Designing a minibinder for ribosomal protein S18-alanine N-acetyltransferase

Target sequence: MIRRDMAEVLQIEDESFDFPWLEDDFIRCLRQRNCIGMCAEYEDRVVGFMIYELHKTRIYLLNLAVAEQMRRRGVGSQMIAKLIAKLSQQRRNRLLTEVRETNLDAQIFFRENGFRAISVLRGFYEDTPEDAYLMQYRHDPSTERRDSPMNRISRFAG

Starting binder sequence: MSEEEIIEFAAREVRKILEGLDERGAQAVMIAVAAFFKEAIKAATSPEEKAFLNAEKRELTRVIYEAIRERQKETGTPKRPPAGASAN

Modelled complex:
């Protein structure tokens, strides 16, 4: 993520959340070596973004938003798929995120993308006394071991 | 009054309200401000009106976060990381 994109990212953030991150929050996060920002672009415009942290055995998704006009078109799921593709059995094997107890749309989105609530984090947010659900996607080791059935059949037969 | 003068006035009034409040009170102000702008932005009919409302929301949110963070330092309450949320 570069400074040119920040204005578009801030606009999407402000449109998406009741309690948006401030510009300083983005800057502070992105200065950390293990914190990565990525933008989704369509027709040379930023249409979504995510901020995530890389840890030894896990990835934390800190923020994810899609521009209002591009919602319900799979942009969010495509961004999640990119993070899931970074998981493996032997290194980072799970993806975690915190979701406000009041954000039903986000809870449904993550559940549809294979996340499950594993804990409740009491009083997690600074801006409100809300709790968070800690939601987790755990890497499926079987996807590493299997070729497609067609690939396996073709190789054996050929 | 210009849009910037309106926003500055609103920010000063919010700061006055916050002066008498503890952390929980400041959080209540944050909730009220978020609810107001959610409805105001939903009702807006032009991109210009939406842009103004978002600019005002951004500044008031900044002022309230500053107040919350200041009170958290005074009580020793640990800071929470910014919340991630999805819209799909």
């Amino acid at each position: 993520m570069i400074r040119r994109d920040m204005a578009e990212v801030l606009q999407i953030e402000d449109e998406s959340f009741d309690f948006p991150w401030l510009e300083d929050d983005f800057i502070r996060c992105l200065r950390q070596r293990n914190c990565i920002g990525m933008c989704a672009e369509y027709e040379d415009r930023v249409v979504g973004f995510m901020i995530y942290e890389l840890h030894k055995t896990r990835i934390y998704l800190l923020n994810l938003a899609v521009a209002e006009q591009m919602r319900r078109r799979g942009v969010g799921s495509q961004m999640i798929a990119k993070l899931i593709a970074k998981l493996s059995q032997q290194r980072r094997n799970r993806l975690l995120t915190e979701v406000r107890e009041t954000n039903l749309d986000a809870q449904i989105f993550f559940r549809e993308n294979g996340f499950r609530a594993i804990s409740v984090l009491r009083g997690f947010y600074e801006d409100t006394p809300e709790d968070a659900y800690l939601m987790q996607y755990r890497h499926d080791p079987s996807t590493e071991r299997r070729d497609s059935p067609m690939n396996r059949i073709s190789r054996f037969a050929g | 009054m210009s849009e910037e003068e309106i926003i500055e006035f609103a920010a000063r009034e919010v700061r006055k309200i916050l002066e008498g409040l503890d952390e929980r009170g400041a959080q209540a102000v944050m909730i009220a401000v978020a609810a107001f702008f959610k409805e105001a932005i939903k009702a807006a009919t032009s991109p210009e009106e939406k842009a103004f409302l978002n600019a005002e929301k951004r500044e008031l949110t900044r002022v309230i976060y500053e107040a919350i963070r200041e009170r958290q330092k005074e009580t020793g309450t640990p800071k929470r990381p910014p919340a991630g949320a999805s819209a799909n």

Every structure and effect on binding described here is a computed prediction, not a measurement.

1. Problem: Is it true, as a colleague thinks, that the N54Y variant is predicted to bind more poorly than the starting design? Solution: No, it is predicted to bind far more strongly. Asn54, in the binder's third helix, only grazes target Asp14, whereas Tyr54 lies against both Asp14 and Glu15. The larger ring probably covers surface that asparagine cannot reach. Binder Lys57 also shifts its hydrogen bonding from the backbone of target Asp14 and Phe17 to that of Asp18. This variant becomes the working design.

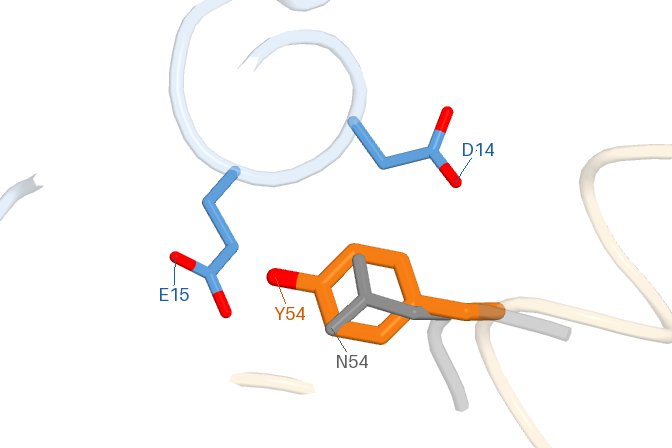
N54Y is shown with the old side chain in gray, the new one in orange, and target Asp14 and Glu15 in blue. In every panel, a dashed line is a polar contact in that particular model; the text counts only contacts that most of the models share.

2. Problem: Is predicted binding gained or reduced with P82Y? Solution: Neither; it is about the same. In the loop after the binder's third helix, Pro82 rests against target Trp21 and Tyr125 and hydrogen-bonds to Trp21 through its backbone. Tyrosine keeps only the packing against Trp21, and the contacts do not explain why this costs so little. Pro82 stays.

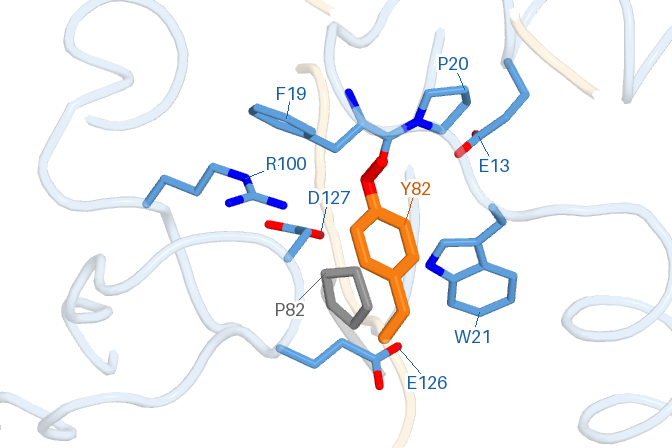
P82Y is shown with target residues including Phe19, Pro20 and Trp21.

3. Problem: What is the call on K38N/R80V: keep, cut or indifferent? Solution: Cut; predicted binding worsens greatly. Lys38, in the binder's second helix, forms a salt bridge with target Asp18. Binder Arg80, in the loop, forms another with target Glu98 and touches Phe124. The variant cannot be placed reliably on the target. Removing two positive charges that face acidic residues is a plausible cause, though neither substitution is tested alone.

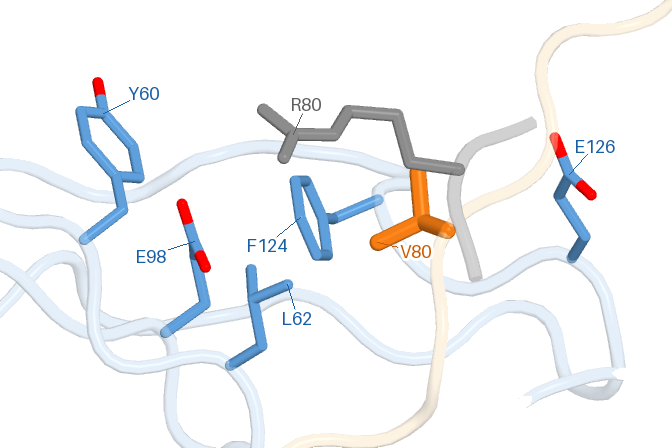
R80V is shown with target residues including Leu62, Glu98 and Phe124.

4. Problem: True or false: relative to the working design, K38H/S86A is expected to favor binding. Solution: False; it is expected to disfavor binding and is dropped. Histidine, shorter than lysine and mostly uncharged, scarcely reaches target Asp18. In the binder's short strand, Ser86 hydrogen-bonds to target Ser16, touches Phe17 and pairs backbones with Leu64, while alanine only skims Leu64 and Val66. Losing either the salt bridge or the strand contacts could explain the decline.

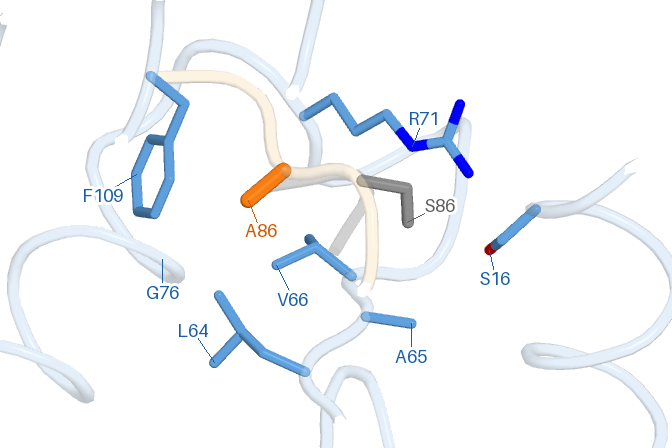
S86A is shown with target residues including Ser16, Leu64 and Val66.

5. Problem: True or false: with R58E/A87G, modelled binding falls below that of the working design. Solution: True, by a wide margin, so the variant is discarded. Arg58, in the binder's third helix, forms a salt bridge with target Asp14, which glutamate would presumably repel. Ala87, in the binder's tail, has only faint contact with target Leu64 and Val66, but glycine could loosen the chain. No dependable arrangement of the complex emerges, and the two effects cannot be separated.

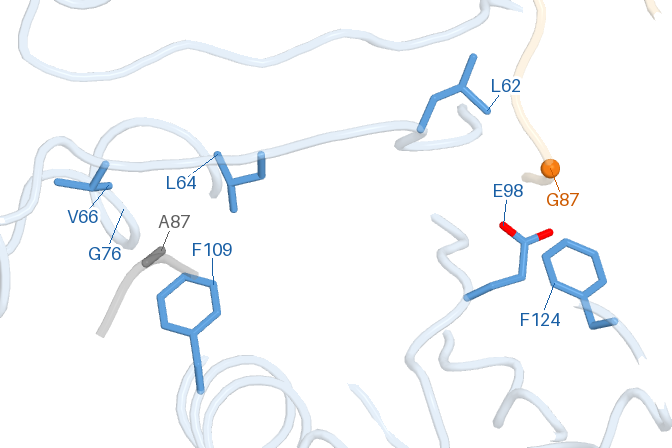
A87G is laid onto the earlier design's pose, with target residues including Leu64, Val66 and Phe109.

6. Problem: Summarise the predicted consequence of A34L/A85W. Solution: Greatly reduced binding is predicted. Ala34, in the binder's second helix, sits against target Phe19, and Ala85, in its strand, sits against target Phe110. With both enlarged, the binder's placement becomes uncertain. Crowding at one or both sites is a reasonable guess, since a hydrophobic side chain helps only where there is room for it. Both alanines stay.

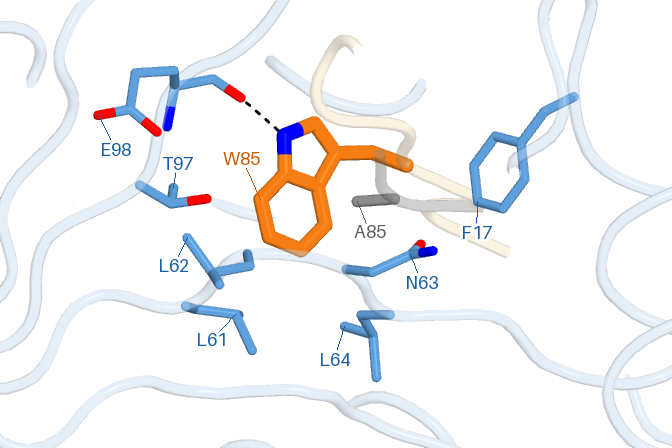
A85W is shown with target residues including Phe17, Leu61 and Leu64.

7. Problem: A colleague expects Y65R/G84E to bind more poorly than the working design; does the prediction agree? Solution: No, it indicates stronger binding. In the binder's third helix, Tyr65 touches target Glu126 and hydrogen-bonds to Asp127. Arginine instead forms salt bridges with target Asp25 and Asp127 and hydrogen-bonds to the backbone of Phe19 and Pro20. In the binder's strand, Gly84 pairs backbones with target Leu62 and Leu64. Glutamate retains the Leu64 pairing, touches target Phe17 and forms a salt bridge with Arg100. Each new charge meets an opposite one, so either or both may help. Both enter the working design.

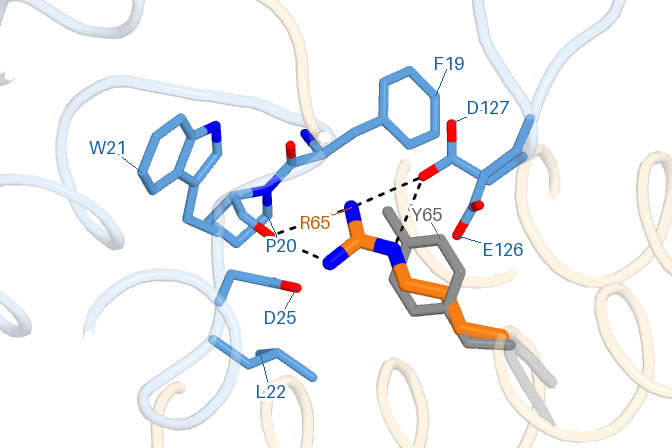
Y65R is shown with target residues including Phe19, Pro20, Asp25 and Asp127.

8. Problem: Does Y54W/E84D raise or reduce computed affinity? Solution: It reduces it, and the variant is set aside. Binder Trp54 keeps tyrosine's contact with target Glu15 but not with Asp14. Binder Asp84 loses glutamate's salt bridge to target Arg100, its packing against Phe17 and its backbone pairing with Leu64. Both substitutions look conservative, which suggests that shape or reach matters at one site or both.

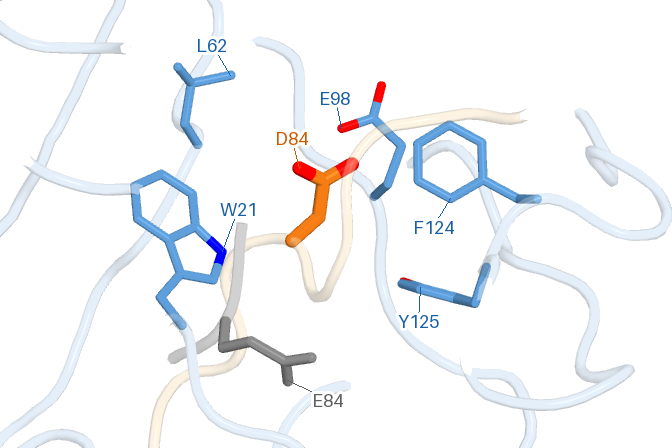
E84D is shown with the old binder laid onto the new pose, alongside target residues including Trp21, Leu62 and Glu98.

9. Problem: Keep, cut or indifferent: how does Q27K/A85M fare? Solution: Indifferent; predicted binding is flat. In the binder's second helix, Lys27 still touches target Asp127 and Thr128 but lacks glutamine's hydrogen bond to the Glu126 backbone. Binder Met85 keeps alanine's contact with target Phe110 and also lies along Leu61 through Leu64. Binder Ser86, however, loses a hydrogen bond to the backbone of target Val66. Gains and losses may cancel, and the working design is unchanged.

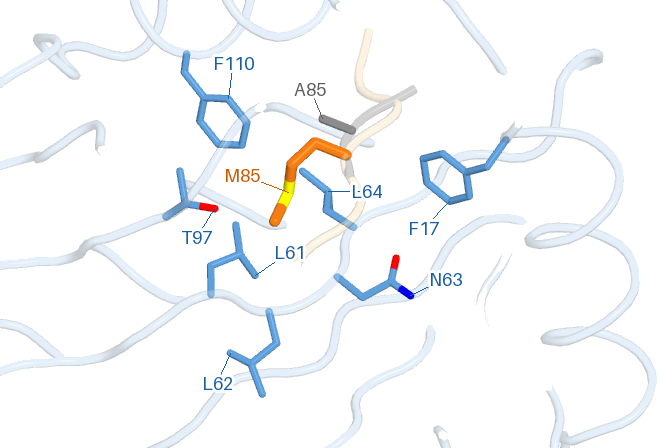
A85M is shown with target residues including Leu61, Leu64 and Phe110.

10. Problem: True or false: M30R/P81L would improve on the working design's predicted binding. Solution: False; it is predicted to weaken binding greatly and is rejected. In the binder's second helix, Arg30 keeps methionine's contacts with target Phe19 and Asp127 and adds a salt bridge to the latter. In the loop, binder Leu81 keeps proline's contact with target Trp21 and adds Asp25. Yet binder Gln27 loses its hold on target Glu126 through Thr128, and binder Glu23 comes near the like charge of Glu126. These neighboring disruptions may outweigh the local gains.

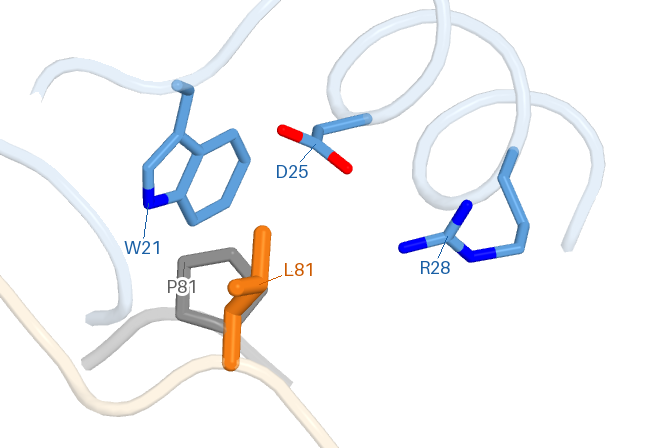
P81L is shown with target Trp21, Asp25 and Arg28.

11. Problem: True or false: with N88Y, the binder is no longer predicted to bind as well as the working design. Solution: False; it is predicted to bind about as well. At the binder's C-terminus, Asn88 hydrogen-bonds to target Gly76 and Ser77 and touches Gly74 and Phe109. Tyrosine gives these up to lie against target Asp105, suggesting that the asparagine's contacts contribute little overall. The substitution is not adopted.

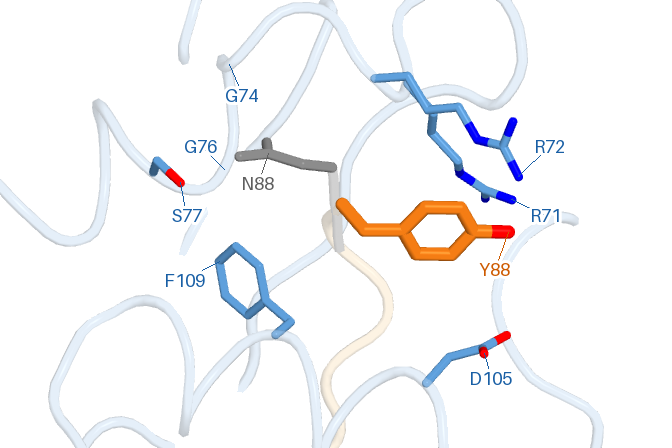
N88Y is shown with target residues including Gly76, Ser77 and Asp105.

12. Problem: Sum up what Y54H/A85V does to modelled binding. Solution: It leaves it essentially unaltered. Binder His54 holds on to target Asp14 but lets go of Glu15. Binder Val85 extends alanine's contact with target Phe110 to Leu61, Asn63 and Leu64, while binder Ser86 again loses its bond to target Val66. A smaller ring at position 54 seems tolerable, at least alongside Val85. Neither substitution is carried forward.

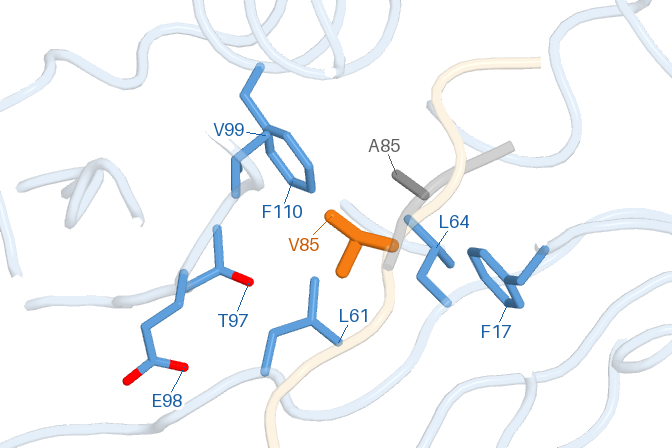
A85V is shown with target residues including Leu61, Leu64 and Phe110.

13. Problem: A colleague suspects that A85Y/A87W weakens predicted binding; is that so? Solution: No, predicted binding is comparable. Binder Ala85 and Ala87 touch target Phe110 and Phe109, respectively. Tyr85 spreads further and hydrogen-bonds to target Thr97 and the Leu61 backbone, while Trp87 covers target Leu64, Asp105, Ala106, Phe109 and Phe110. Binder Ser86 loses its bond to target Val66, but the contacts do not clearly explain why so much added packing brings no benefit. The alanines remain.

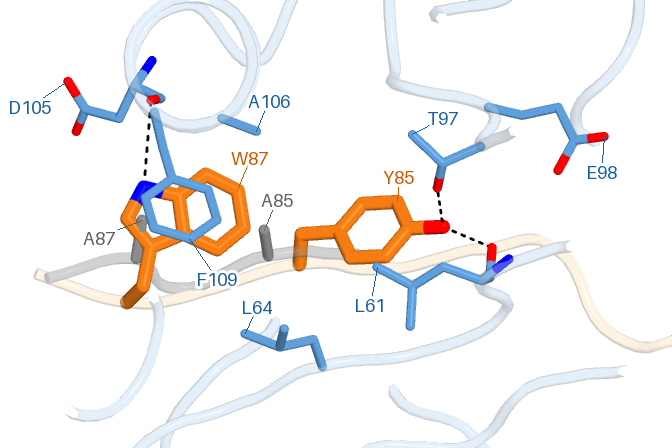
A85Y/A87W is shown with target residues including Leu61, Thr97, Asp105 and Phe109.

14. Problem: Is binding expected to be gained or reduced with E84I/A85D? Solution: Neither; little change is expected. Binder Ile84 abandons glutamate's contacts and lies against target Leu61 and Leu62. Binder Asp85 leaves alanine's partner, target Phe110, and takes over both the Phe17 contact and the Arg100 salt bridge. The strand can apparently supply that negative charge from either position. The working design stands.

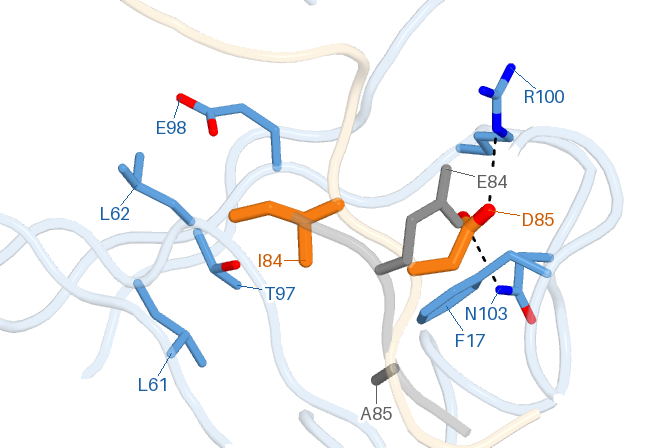
E84I/A85D is shown with target residues including Phe17, Leu61, Leu62 and Arg100.

15. Problem: Make a call on I68L/N88Q: keep, cut or indifferent? Solution: Keep; predicted binding improves. In the binder's third helix, Leu68 rests against target Asp127, as isoleucine does. Binder Gln88 trades asparagine's contacts around target Gly76 and Ser77 for packing and a hydrogen bond with Arg72. Binder Gln27 also gains a hydrogen bond to the backbone of target Thr128. The benefit could come from the new terminal contact, subtle repacking of the helices, or both. The pair joins the working design.

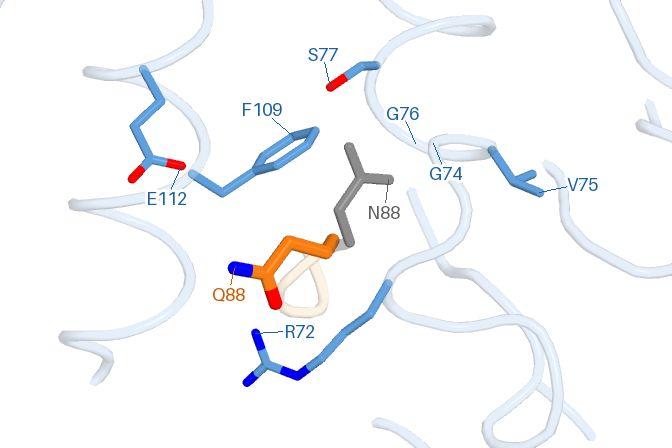
N88Q is shown with target residues including Arg72, Gly76 and Ser77.

16. Problem: True or false: A83L is predicted to favor binding relative to the working design. Solution: False; predicted binding is largely unaffected. In the binder's loop, Ala83 sits against target Leu62 and Glu98, whereas leucine merely brushes Trp21 and Leu62. Binder Arg80 loses its salt bridge to target Glu53, and binder Lys79 gains contact with target Glu126. The loop seems able to rearrange at little cost. Ala83 is retained.

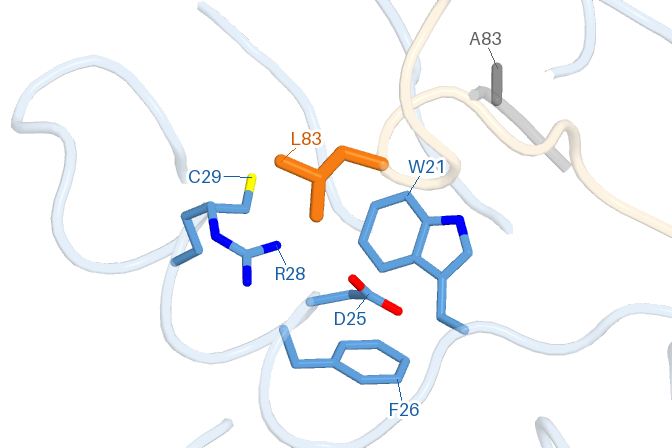
A83L is shown with the old binder laid onto the new pose, alongside target residues including Trp21, Asp25 and Arg28.

17. Problem: True or false: P81F/P82G is computed to bind less well than the working design. Solution: False; computed binding is about equal. Binder Phe81 touches target Trp21 and Asp25, as proline does. Binder Gly82 loses proline's packing against target Phe124 and Tyr125 and its backbone hydrogen bond to Trp21. The salt bridge from binder Arg80 to target Glu53 disappears too, again suggesting that these loop contacts are dispensable. The variant is not taken up.

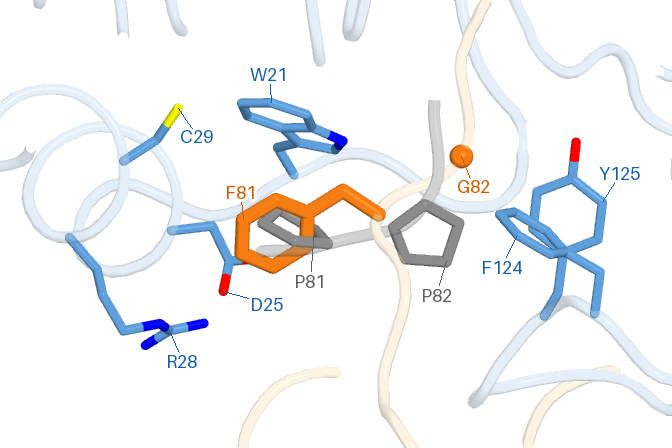
P81F/P82G is shown with target residues including Trp21, Asp25, Phe124 and Tyr125.

The best design overall carries N54Y/Y65R/I68L/G84E/N88Q and is predicted to bind far better than the starting design.

Final binder sequence: MSEEEIIEFAAREVRKILEGLDERGAQAVMIAVAAFFKEAIKAATSPEEKAFLYAEKRELTRVIREALRERQKETGTPKRPPAEASAQ

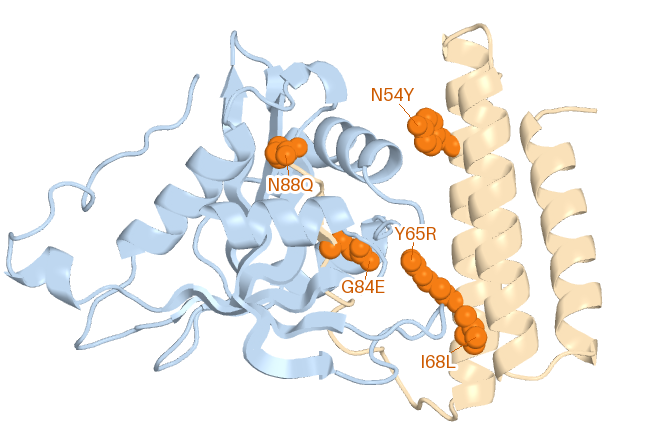
The whole final complex is shown with the target in pale blue, the binder in pale orange, and the side chains that differ from the start as orange spheres.

The predictions favor a binder whose helices meet the target's acidic residues with positive side chains: Lys38 for target Asp18, Arg58 for target Asp14 and Arg65 for target Asp127. The clearest single gain is tyrosine at binder position 54, covering target Asp14 and Glu15. In the best design, binder Met30 and the small Ala34 lie against target Phe19, while binder Gln27 and Leu68 engage the target loop around Asp127.

At the binder's C-terminal end, the predictions favor a strand that pairs backbones with target Leu62 and Leu64, offers an acidic side chain to target Arg100 and retains Ser86. Glutamine at binder position 88, reaching target Arg72, is favored together with Leu68. Added bulk at binder positions 81 to 83, 85 and 87 is often tolerated but brings no predicted gain.

The predictions argue against removing or reversing the helices' paired positive charges, and against the combinations A34L/A85W, Y54W/E84D and M30R/P81L. Each of these cautions rests on substitutions made in pairs, so the share of any one remains uncertain.